Shaping a nanobody against a BrnT family toxin

The target, a bacterial BrnT family toxin: MESIWDEQKNMSNKAKHGVSFETAALVFDDPLHLSMLDRIEGGEERWQTMGMVGNVVVLLVAHTFIEDDGEEVARIISARKATRKERKCYEQGHKETGR

The starting nanobody (VHH): QVQLVESGGGLVQPGGSLRLSCAASGFTFRDASMIWVRQAPGKGPEWIAYITVGDYVFRDDSTKGRFTISRDNAKNTLYLQMTSLKPEDTALYYCARPSFSFDDIYYRGPGTQVTVSS

Structure prediction before any mutation:
């Protein structure tokens, strides 16, 4: 999965949450990552993806999908470390609707 | 203007059940993710259940079998079905619109009190 972002948002996110978008993009390399449609704003689907990075930390990444030449590209908007509760959801490997 | 109004709280004995409702207005409810949060006396706020537009649900493991979040988009209403209530579930329960960017303040309702006591 290719990823893109606004560099000013990347800098702000790193200052606020301690996570760069370069690091956040690595969630898509986790074969067990979980992607969920979170909301629709202004007609745009907004997604959240949880994934393990470096085999040690679960990140929660807020993003959209953009299509470029028939391939999906993630546009990263925000990212942070998953909370304990969110990490437990990731460790279960599914959500209730995905049973 | 966004409004969230919770109802359905009250006093209930241990082992009892309650259904909380959250009436929403001032935004397109069907396009929003929603969260239930509780705050017990002397504790910080604790999210307990989160529902996405696609009806994907996140919830705390300790409440997974007892609390069920759902929504009715036709009625602009969010629900929390609580069963097997315990004294430690005593708290103010409120619904909220969570921020997508993790940076923004979300809007919450005033809450409904749930008290579980003999």
């Amino acid at each position: 999965m290719e990823s893109i972002w606004d560099e000013q948002k990347n800098m702000s996110n790193k200052a606020k949450h301690g996570v760069s978008f370069e690091t956040a993009a690595l969630v898509f390399d986790d074969p067990l990552h979980l992607s969920m449609l979170d909301r629709i704003e202004g007609g745009e689907e907004r997604w959240q993806t949880m994934g393990m990075v470096g085999n040690v930390v679960v990140l929660l990444v807020a993003h959209t999908f953009i299509e470029d030449d028939g391939e999906e590209v993630a546009r990263i908007i925000s990212a942070r470390k998953a909370t304990r509760k969110e990490r437990k959801c990731y460790e279960q490997g599914h959500k209730e609707t995905g049973r | 203007q966004v409004q969230l109004v919770e109802s359905g709280g009250g006093l209930v004995q241990p082992g009892g059940s309650l259904r909380l409702s959250c009436a929403a207005s001032g935004f397109t409810f069907r396009d929003a993710s929603m969260i239930w949060v509780r705050q017990a006396p002397g504790k910080g706020p604790e999210w307990i259940a989160y529902i996405t537009v696609g009806d994907y649900v996140f919830r705390d493991d300790s409440t997974k079998g007892r609390f069920t979040i759902s929504r009715d988009n036709a009625k602009n209403t969010l629900y929390l079905q609580m069963t097997s209530l315990k004294p430690e579930d005593t708290a103010l329960y409120y619904c909220a619109r969570p921020s997508f960017s993790f940076d923004d303040i979300y809007y919450r309702g005033p809450g409904t009190q749930v008290t579980v006591s003999s």

The site centres on the target's strands, including Leu34 to Glu41, Arg46 to Gln48, Leu60 to His63 and Ile77 to Arg80, and extends to helical residues such as Lys85, Cys89 and Gln92. The nanobody meets it with all three CDR loops and part of its framework.

Every structure and effect on binding here is computed by a prediction model, not measured. Each trial alters the best design so far, called the parent, and numbering runs sequentially along each chain instead of following an antibody scheme.

1. Problem: Ser33 in the binder's CDR1 rests against target Asp38 and hydrogen bonds to target Arg39. What does S33M do? Solution: Predicted binding is weaker, and the parent stays. The variant has no reliable pose, so its contacts are unknown. Methionine removes a hydroxyl and adds length, and either change could disturb a close approach to the target's strand.

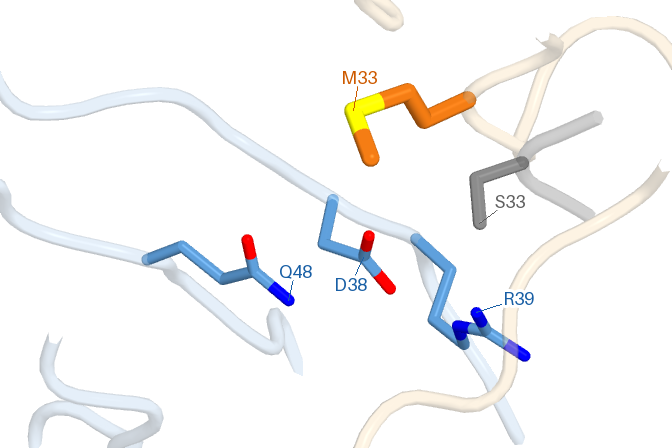
S33M beside target Asp38, Arg39 and Gln48, with the old side chain in gray, the new one in orange and target residues in blue. Only one of the repeated predictions is pictured each time, with dashes for its possible hydrogen bonds; the text goes by what most predictions agree on, which may be fewer bonds.

2. Problem: Tyrosine offers a hydroxyl at the same spot beside target Asp38 and Arg39, while Ser99 in CDR3 only grazes that arginine. How does S33Y/S99T fare? Solution: It ranks far lower and is dropped. Again the binder cannot be placed with confidence. A ring too large for position 33 is a plausible cause, although the threonine's share cannot be separated.

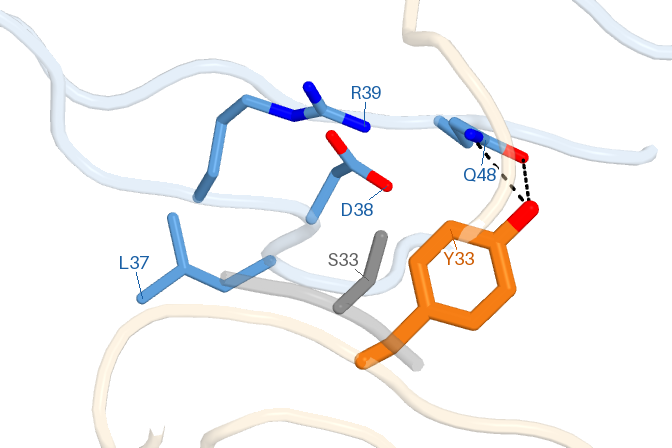
S33Y with target Leu37, Asp38, Arg39 and Gln48.

3. Problem: Val57 in CDR2 has no consistent target contact, and Ser101 in CDR3 makes a backbone hydrogen bond to target Ser78. What follows from V57H/S101D? Solution: The pair is expected to help, and both substitutions enter the parent. His57 still lacks a steady partner and Asp101 keeps the same bond, so their own contacts do not explain the gain. Elsewhere, binder Ser33 trades its bond to target Arg39 for bonds to the Asp38 backbone, binder Trp47 reaches target Cys89, and binder Thr52 lets go of target Leu37 and Asp38. The interface may settle differently, but neither substitution can take the credit alone.

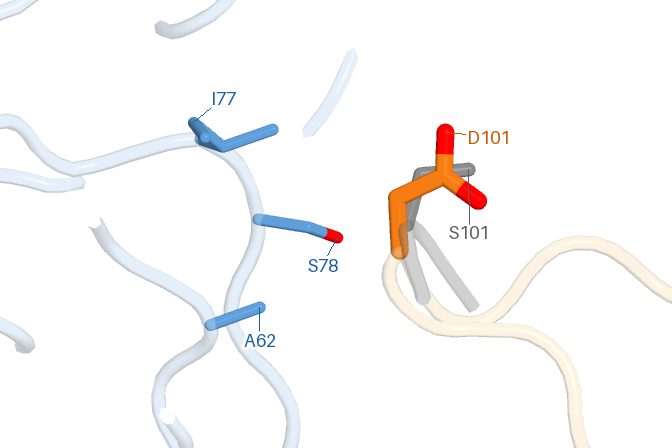
S101D with target Ala62, Ile77 and Ser78.

4. Problem: Asp31 in CDR1 lies against target Ile40, and their backbones share a hydrogen bond. What happens when D31R reverses its charge? Solution: Predicted binding is essentially unchanged, so Asp31 remains. The nanobody adopts a different pose, in which Arg31 touches target Trp47 and Phe65 and forms a salt bridge with Glu72. These contacts seem to offer an alternative arrangement with no net advantage.

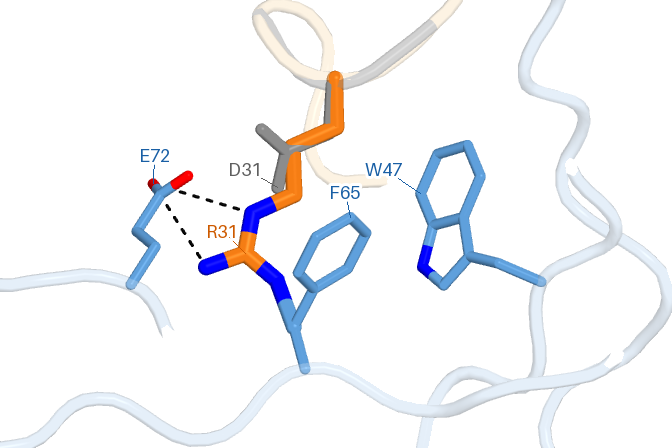
D31R with target Trp47, Phe65 and Glu72, the old binder overlaid on the new pose.

5. Problem: In CDR3, Phe100 nestles among target residues including Arg39, Trp47, Ala62 and Ile77, while Asp103 forms a salt bridge with target Lys16. What is the effect of F100N/D103Y? Solution: The variant is a much poorer predicted binder and is set aside. No dependable pose emerges. Removing both a well-surrounded ring and a charge pair probably costs too much, though this trial cannot divide the loss between them.

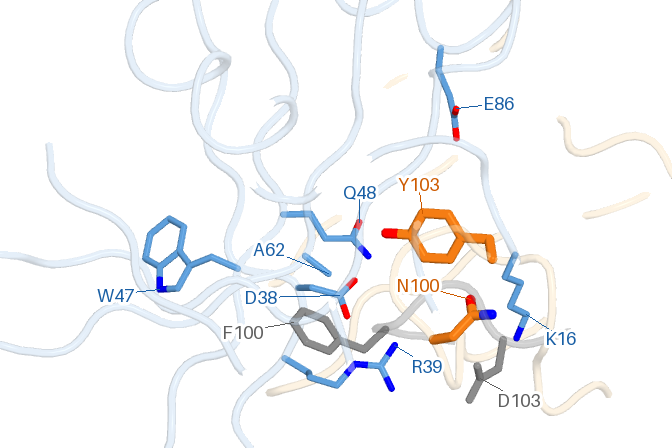
F100N/D103Y overlaid on the earlier design's pose, with target residues including Lys16, Arg39, Trp47 and Ala62.

6. Problem: Val53 in CDR2 sits against target Leu37. How does a larger hydrophobic side chain, V53W, compare? Solution: It ranks far below the parent, which keeps its valine. The pose is too uncertain to read. Position 53 lies close to the target's strand, and there may simply be no room for an indole ring.

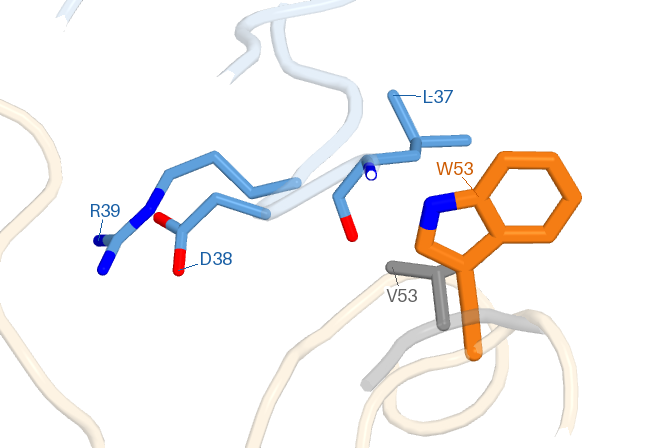
V53W overlaid on the earlier design's pose, with target Leu37, Asp38 and Arg39.

7. Problem: Tyr50 in CDR2 has no lasting target contact in this parent, whereas Phe100 fills the pocket around target Trp47, Ala62 and Ile77. What comes of Y50A/F100I? Solution: Predicted binding is far weaker, and neither substitution is kept. There is no trustworthy pose to inspect. Branched isoleucine may be a poor substitute for a flat ring, and alanine may leave a gap in the nanobody's own surface.

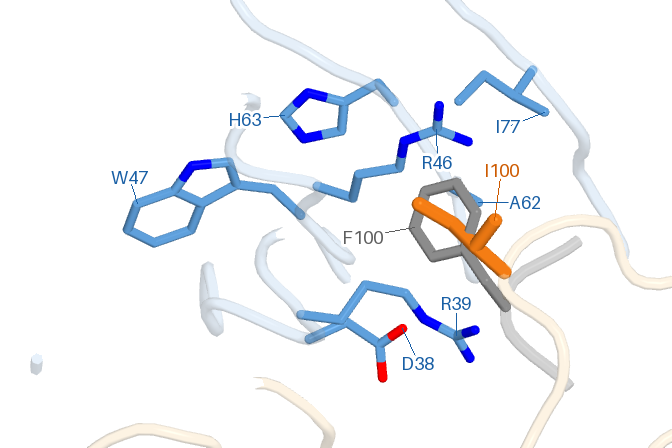
F100I with target residues including Asp38, Arg39, Trp47, Ala62 and Ile77.

8. Problem: Gly54 in CDR2 makes no regular contact with the target. What does adding a side chain with G54N do? Solution: This is a better predicted binder and becomes the parent. Asn54 hydrogen bonds to the backbone of target Ser35 and Leu37 and fits against Met36 and Leu37. Binder Phe58 also gains target Leu34, and binder Arg59 pairs with target Glu96, while a salt bridge from binder Glu46 to target Lys85 disappears. The short amide likely suits the exposed backbone groups along this strand.

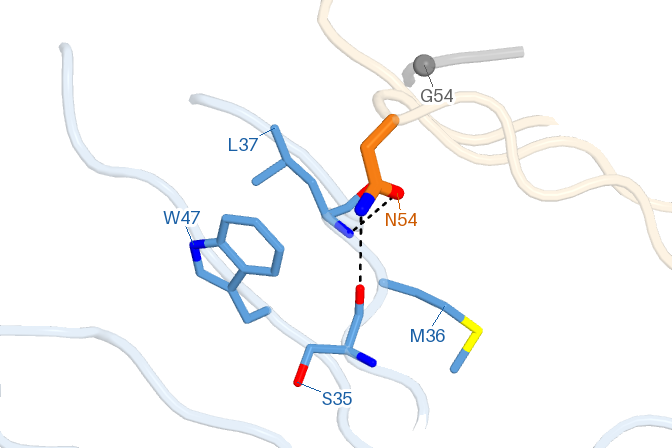
G54N with target Ser35, Met36, Leu37 and Trp47.

9. Problem: Binder Tyr50 now brushes target Met36. Does removing its hydroxyl with Y50F matter? Solution: The two designs rank about level, and the parent is retained. Phe50 makes the same faint contact, and binder Asp61 picks up a hydrogen bond to target Gln92. The hydroxyl appears to contribute little in this setting.

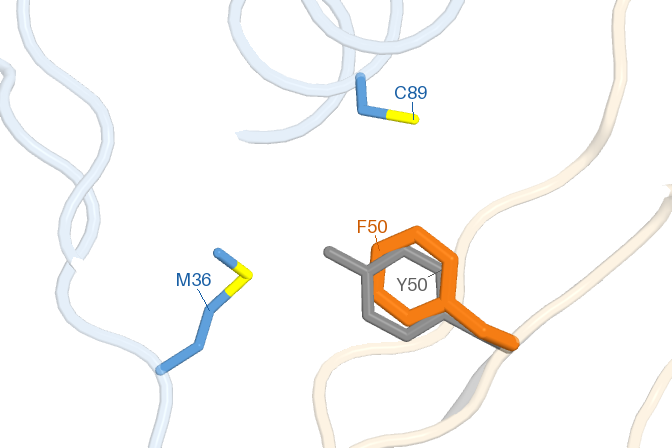
Y50F with target Met36 and Cys89.

10. Problem: Binder Ser33 leans on target Asp38 and bonds to its backbone through both main chain and side chain. What if S33G removes the side chain? Solution: The substitution is expected to hurt badly, so serine stays. Gly33 preserves only the bond between backbones. Binder Asn54 also loses its bond to target Ser35, and binder Phe58 leaves target Leu34. Taken with the methionine and tyrosine variants, this suggests that the position needs both small size and a hydroxyl.

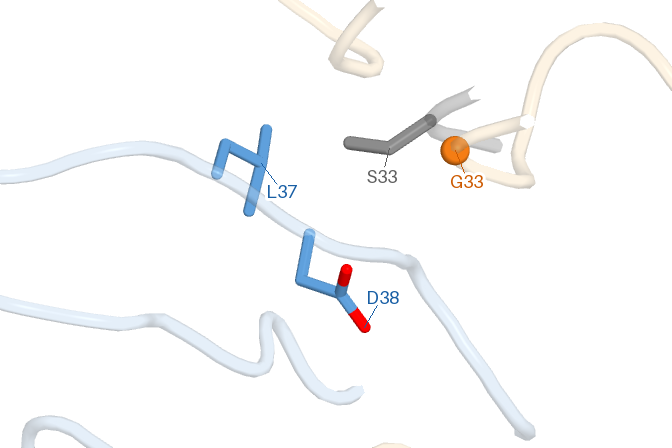
S33G with target Leu37 and Asp38.

11. Problem: Tyr56 in CDR2 lies against target Leu34, Met36 and Thr97. How does Y56S, a hydroxyl without the ring, perform? Solution: It ranks lower and is not carried forward. Ser56 finds no stable contact, and nearby Asn54 loses its bonds to the target backbone, although binder Glu46 regains target Lys85. The ring probably both covers a hydrophobic patch and helps hold CDR2 in place.

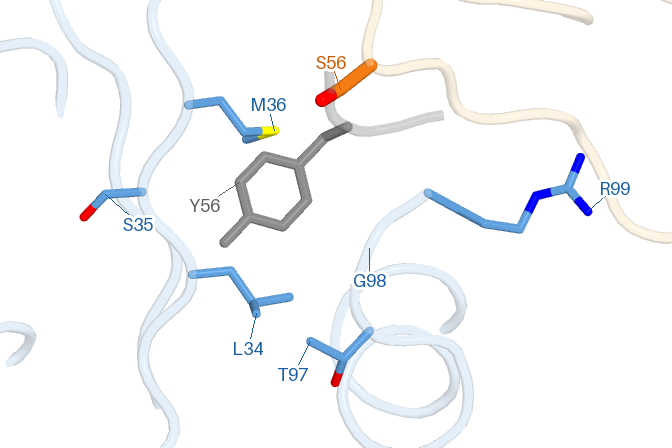
Y56S with target residues including Leu34, Ser35, Met36 and Thr97.

12. Problem: Binder Asn54 bonds to the backbone of target Ser35 and Leu37, but also touches hydrophobic Met36 and Leu37. Where does N54M rank? Solution: Far lower, leaving the parent in place. Met54 only skims target Leu37, binder Val53 loses its backbone bond to that residue, and binder Tyr56 and Phe58 give up some packing. Methionine cannot reproduce the amide's hydrogen bonds, and its length may push the loop away.

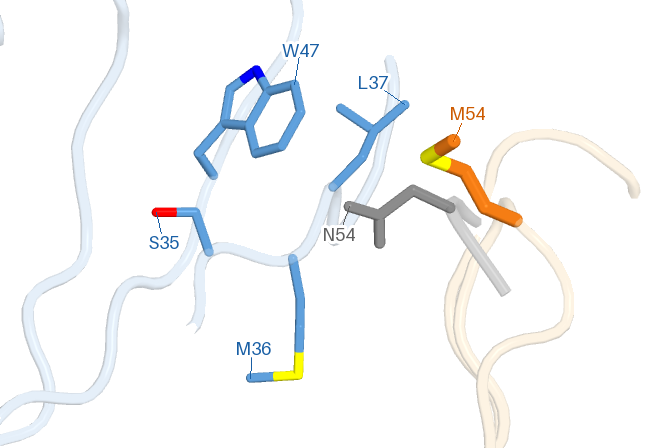
N54M with target Ser35, Met36, Leu37 and Trp47.

13. Problem: Binder Tyr50 still makes only glancing contact with target Met36. What does Y50W change? Solution: Predicted binding is stronger, and Trp50 joins the parent. It packs against target Met36 and Cys89, linking the strand and helix portions of the site. Since tyrosine and phenylalanine fare alike here, the greater reach of the indole is the likely advantage.

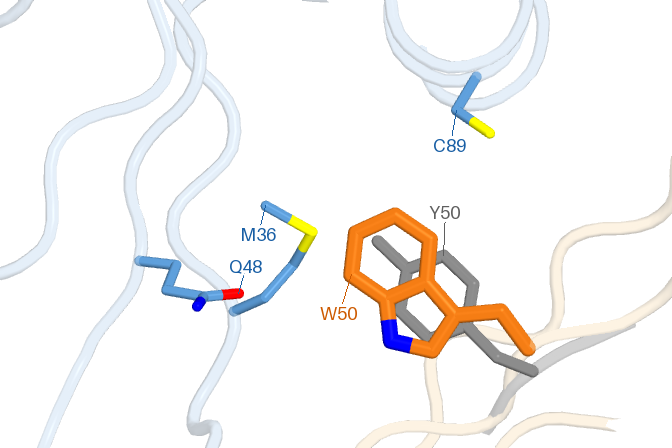
Y50W with target Met36, Gln48 and Cys89.

14. Problem: In the new parent, Asn54 keeps its hydrogen bonds and packing along target Ser35 to Leu37. What does N54W bring? Solution: The result is a far poorer predicted binder, and asparagine is retained. Trp54 contacts target Leu37 and Trp47, but the amide's bonds are gone, and binder Ser33 and Val53 lose theirs to the target Leu37 backbone. As with methionine, hydrophobic bulk seems unable to make up for disrupted hydrogen bonding along the strand.

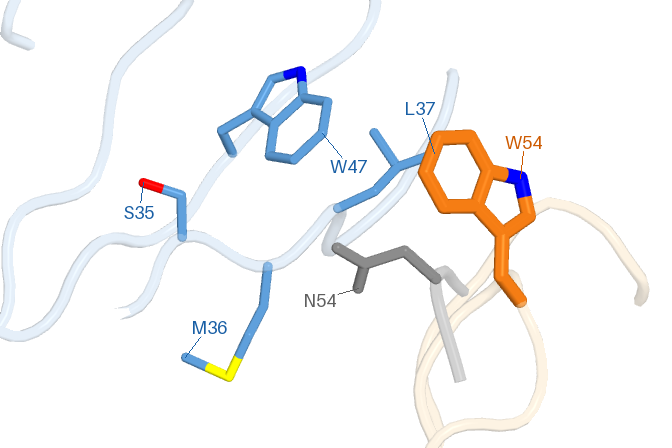
N54W with target Ser35, Met36, Leu37 and Trp47.

15. Problem: The target pocket around binder Phe100 includes acidic Asp38, basic Arg39 and Arg46, and nonpolar Ala62 and Ile77. How is F100K received? Solution: Lysine is expected to hurt, and the parent stands. Lys100 makes only marginal contact with target Arg39, Glu41 and Arg46, and binder Asp101 loses its backbone bond to target Ser78. This single substitution points to the value of the ring's packing, and a positive charge near the arginines may add to the cost.

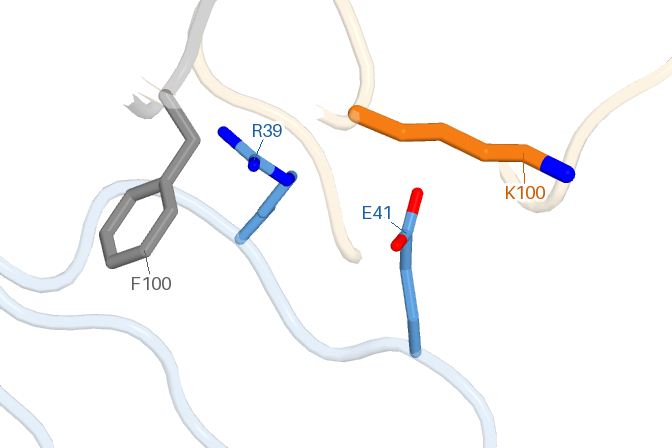
F100K with target Arg39 and Glu41, the old binder overlaid on the new pose.

16. Problem: With binder Phe100 in that pocket, its CDR3 neighbour Phe102 covers target Leu60, Ala62 and Ser78 to Arg80. What happens with F100N/F102I? Solution: Predicted binding weakens, so both phenylalanines stay. Asn100 hardly reaches target Arg39 and Arg46, while Ile102 keeps Ser78 to Arg80 but loses Leu60 and Ala62. Binder Asp101 gains a salt bridge to target Arg46, yet both it and Pro98 lose backbone bonds to the target. The rings probably help seat CDR3, though the effect of F102I alone is unknown.

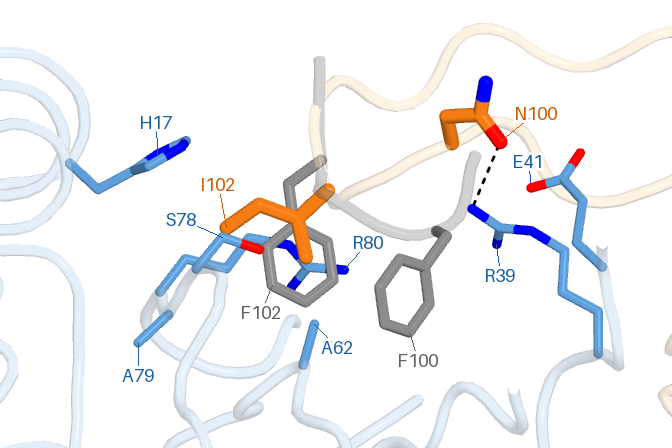
F100N/F102I with target residues including Arg39, Ala62, Ser78, Ala79 and Arg80.

17. Problem: Binder Tyr56 rests on target Met36 in this parent. How does the long, charged side chain of Y56R compare? Solution: The variant ranks lower, and tyrosine is kept. Arg56 hydrogen bonds to the backbone of target Ser35 but no longer covers Met36. Together with the serine result, this suggests that aromatic packing is worth more here than a polar contact.

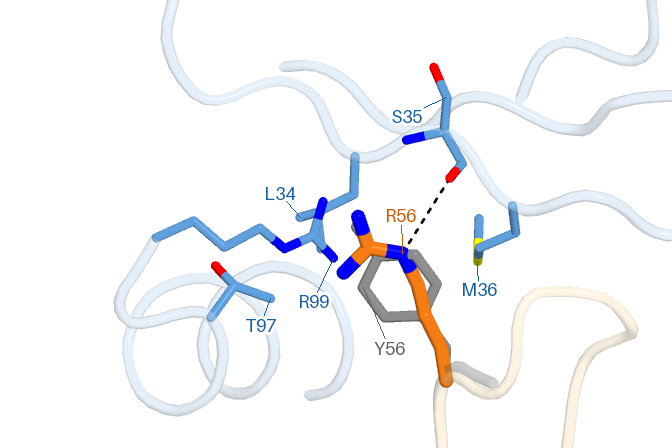
Y56R with target Leu34, Ser35, Met36, Thr97 and Arg99.

The best design overall comes from trial 13. It carries Y50W/G54N/V57H/S101D, has a confidently modelled interface and is a far better predicted binder than the start.

Its sequence: QVQLVESGGGLVQPGGSLRLSCAASGFTFRDASMIWVRQAPGKGPEWIAWITVNDYHFRDDSTKGRFTISRDNAKNTLYLQMTSLKPEDTALYYCARPSFDFDDIYYRGPGTQVTVSS

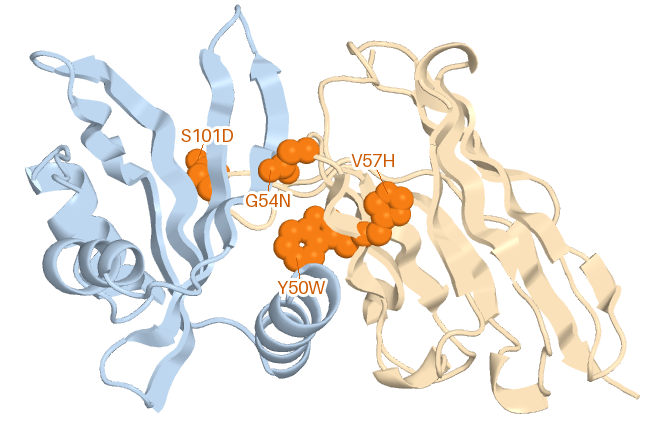
The whole final complex, with the target in pale blue, the binder in pale orange and side chains that differ from the start as orange spheres.

What does this target want from a binder? Along its strand from Ser35 to Ile40, the predictions favor compact residues that hydrogen bond to the backbone. In the binder, that means serine at 33 and asparagine at 54, with a modest valine at 53. Every larger replacement tried at these positions ranks lower, and glycine falls short at both 33 and 54.

Over target Leu34, Met36 and Cys89, the predictions favor aromatic cover from binder Trp50 and Tyr56, alongside Phe58, whose role is inferred from contacts alone. In CDR3 they favor Phe100 in the pocket by target Trp47, Ala62 and Ile77 and, less certainly, Phe102 beside target Leu60 and Ala79. Binder His57 and Asp101 are supported only as a pair.

The changes to avoid in the binder are added bulk at 33, 53 or 54, loss of the hydrogen-bonding side chains at 33 and 54, and loss of the rings at 56 and 100. A new salt bridge or hydrogen bond is not expected to help if it comes at the expense of that close fit.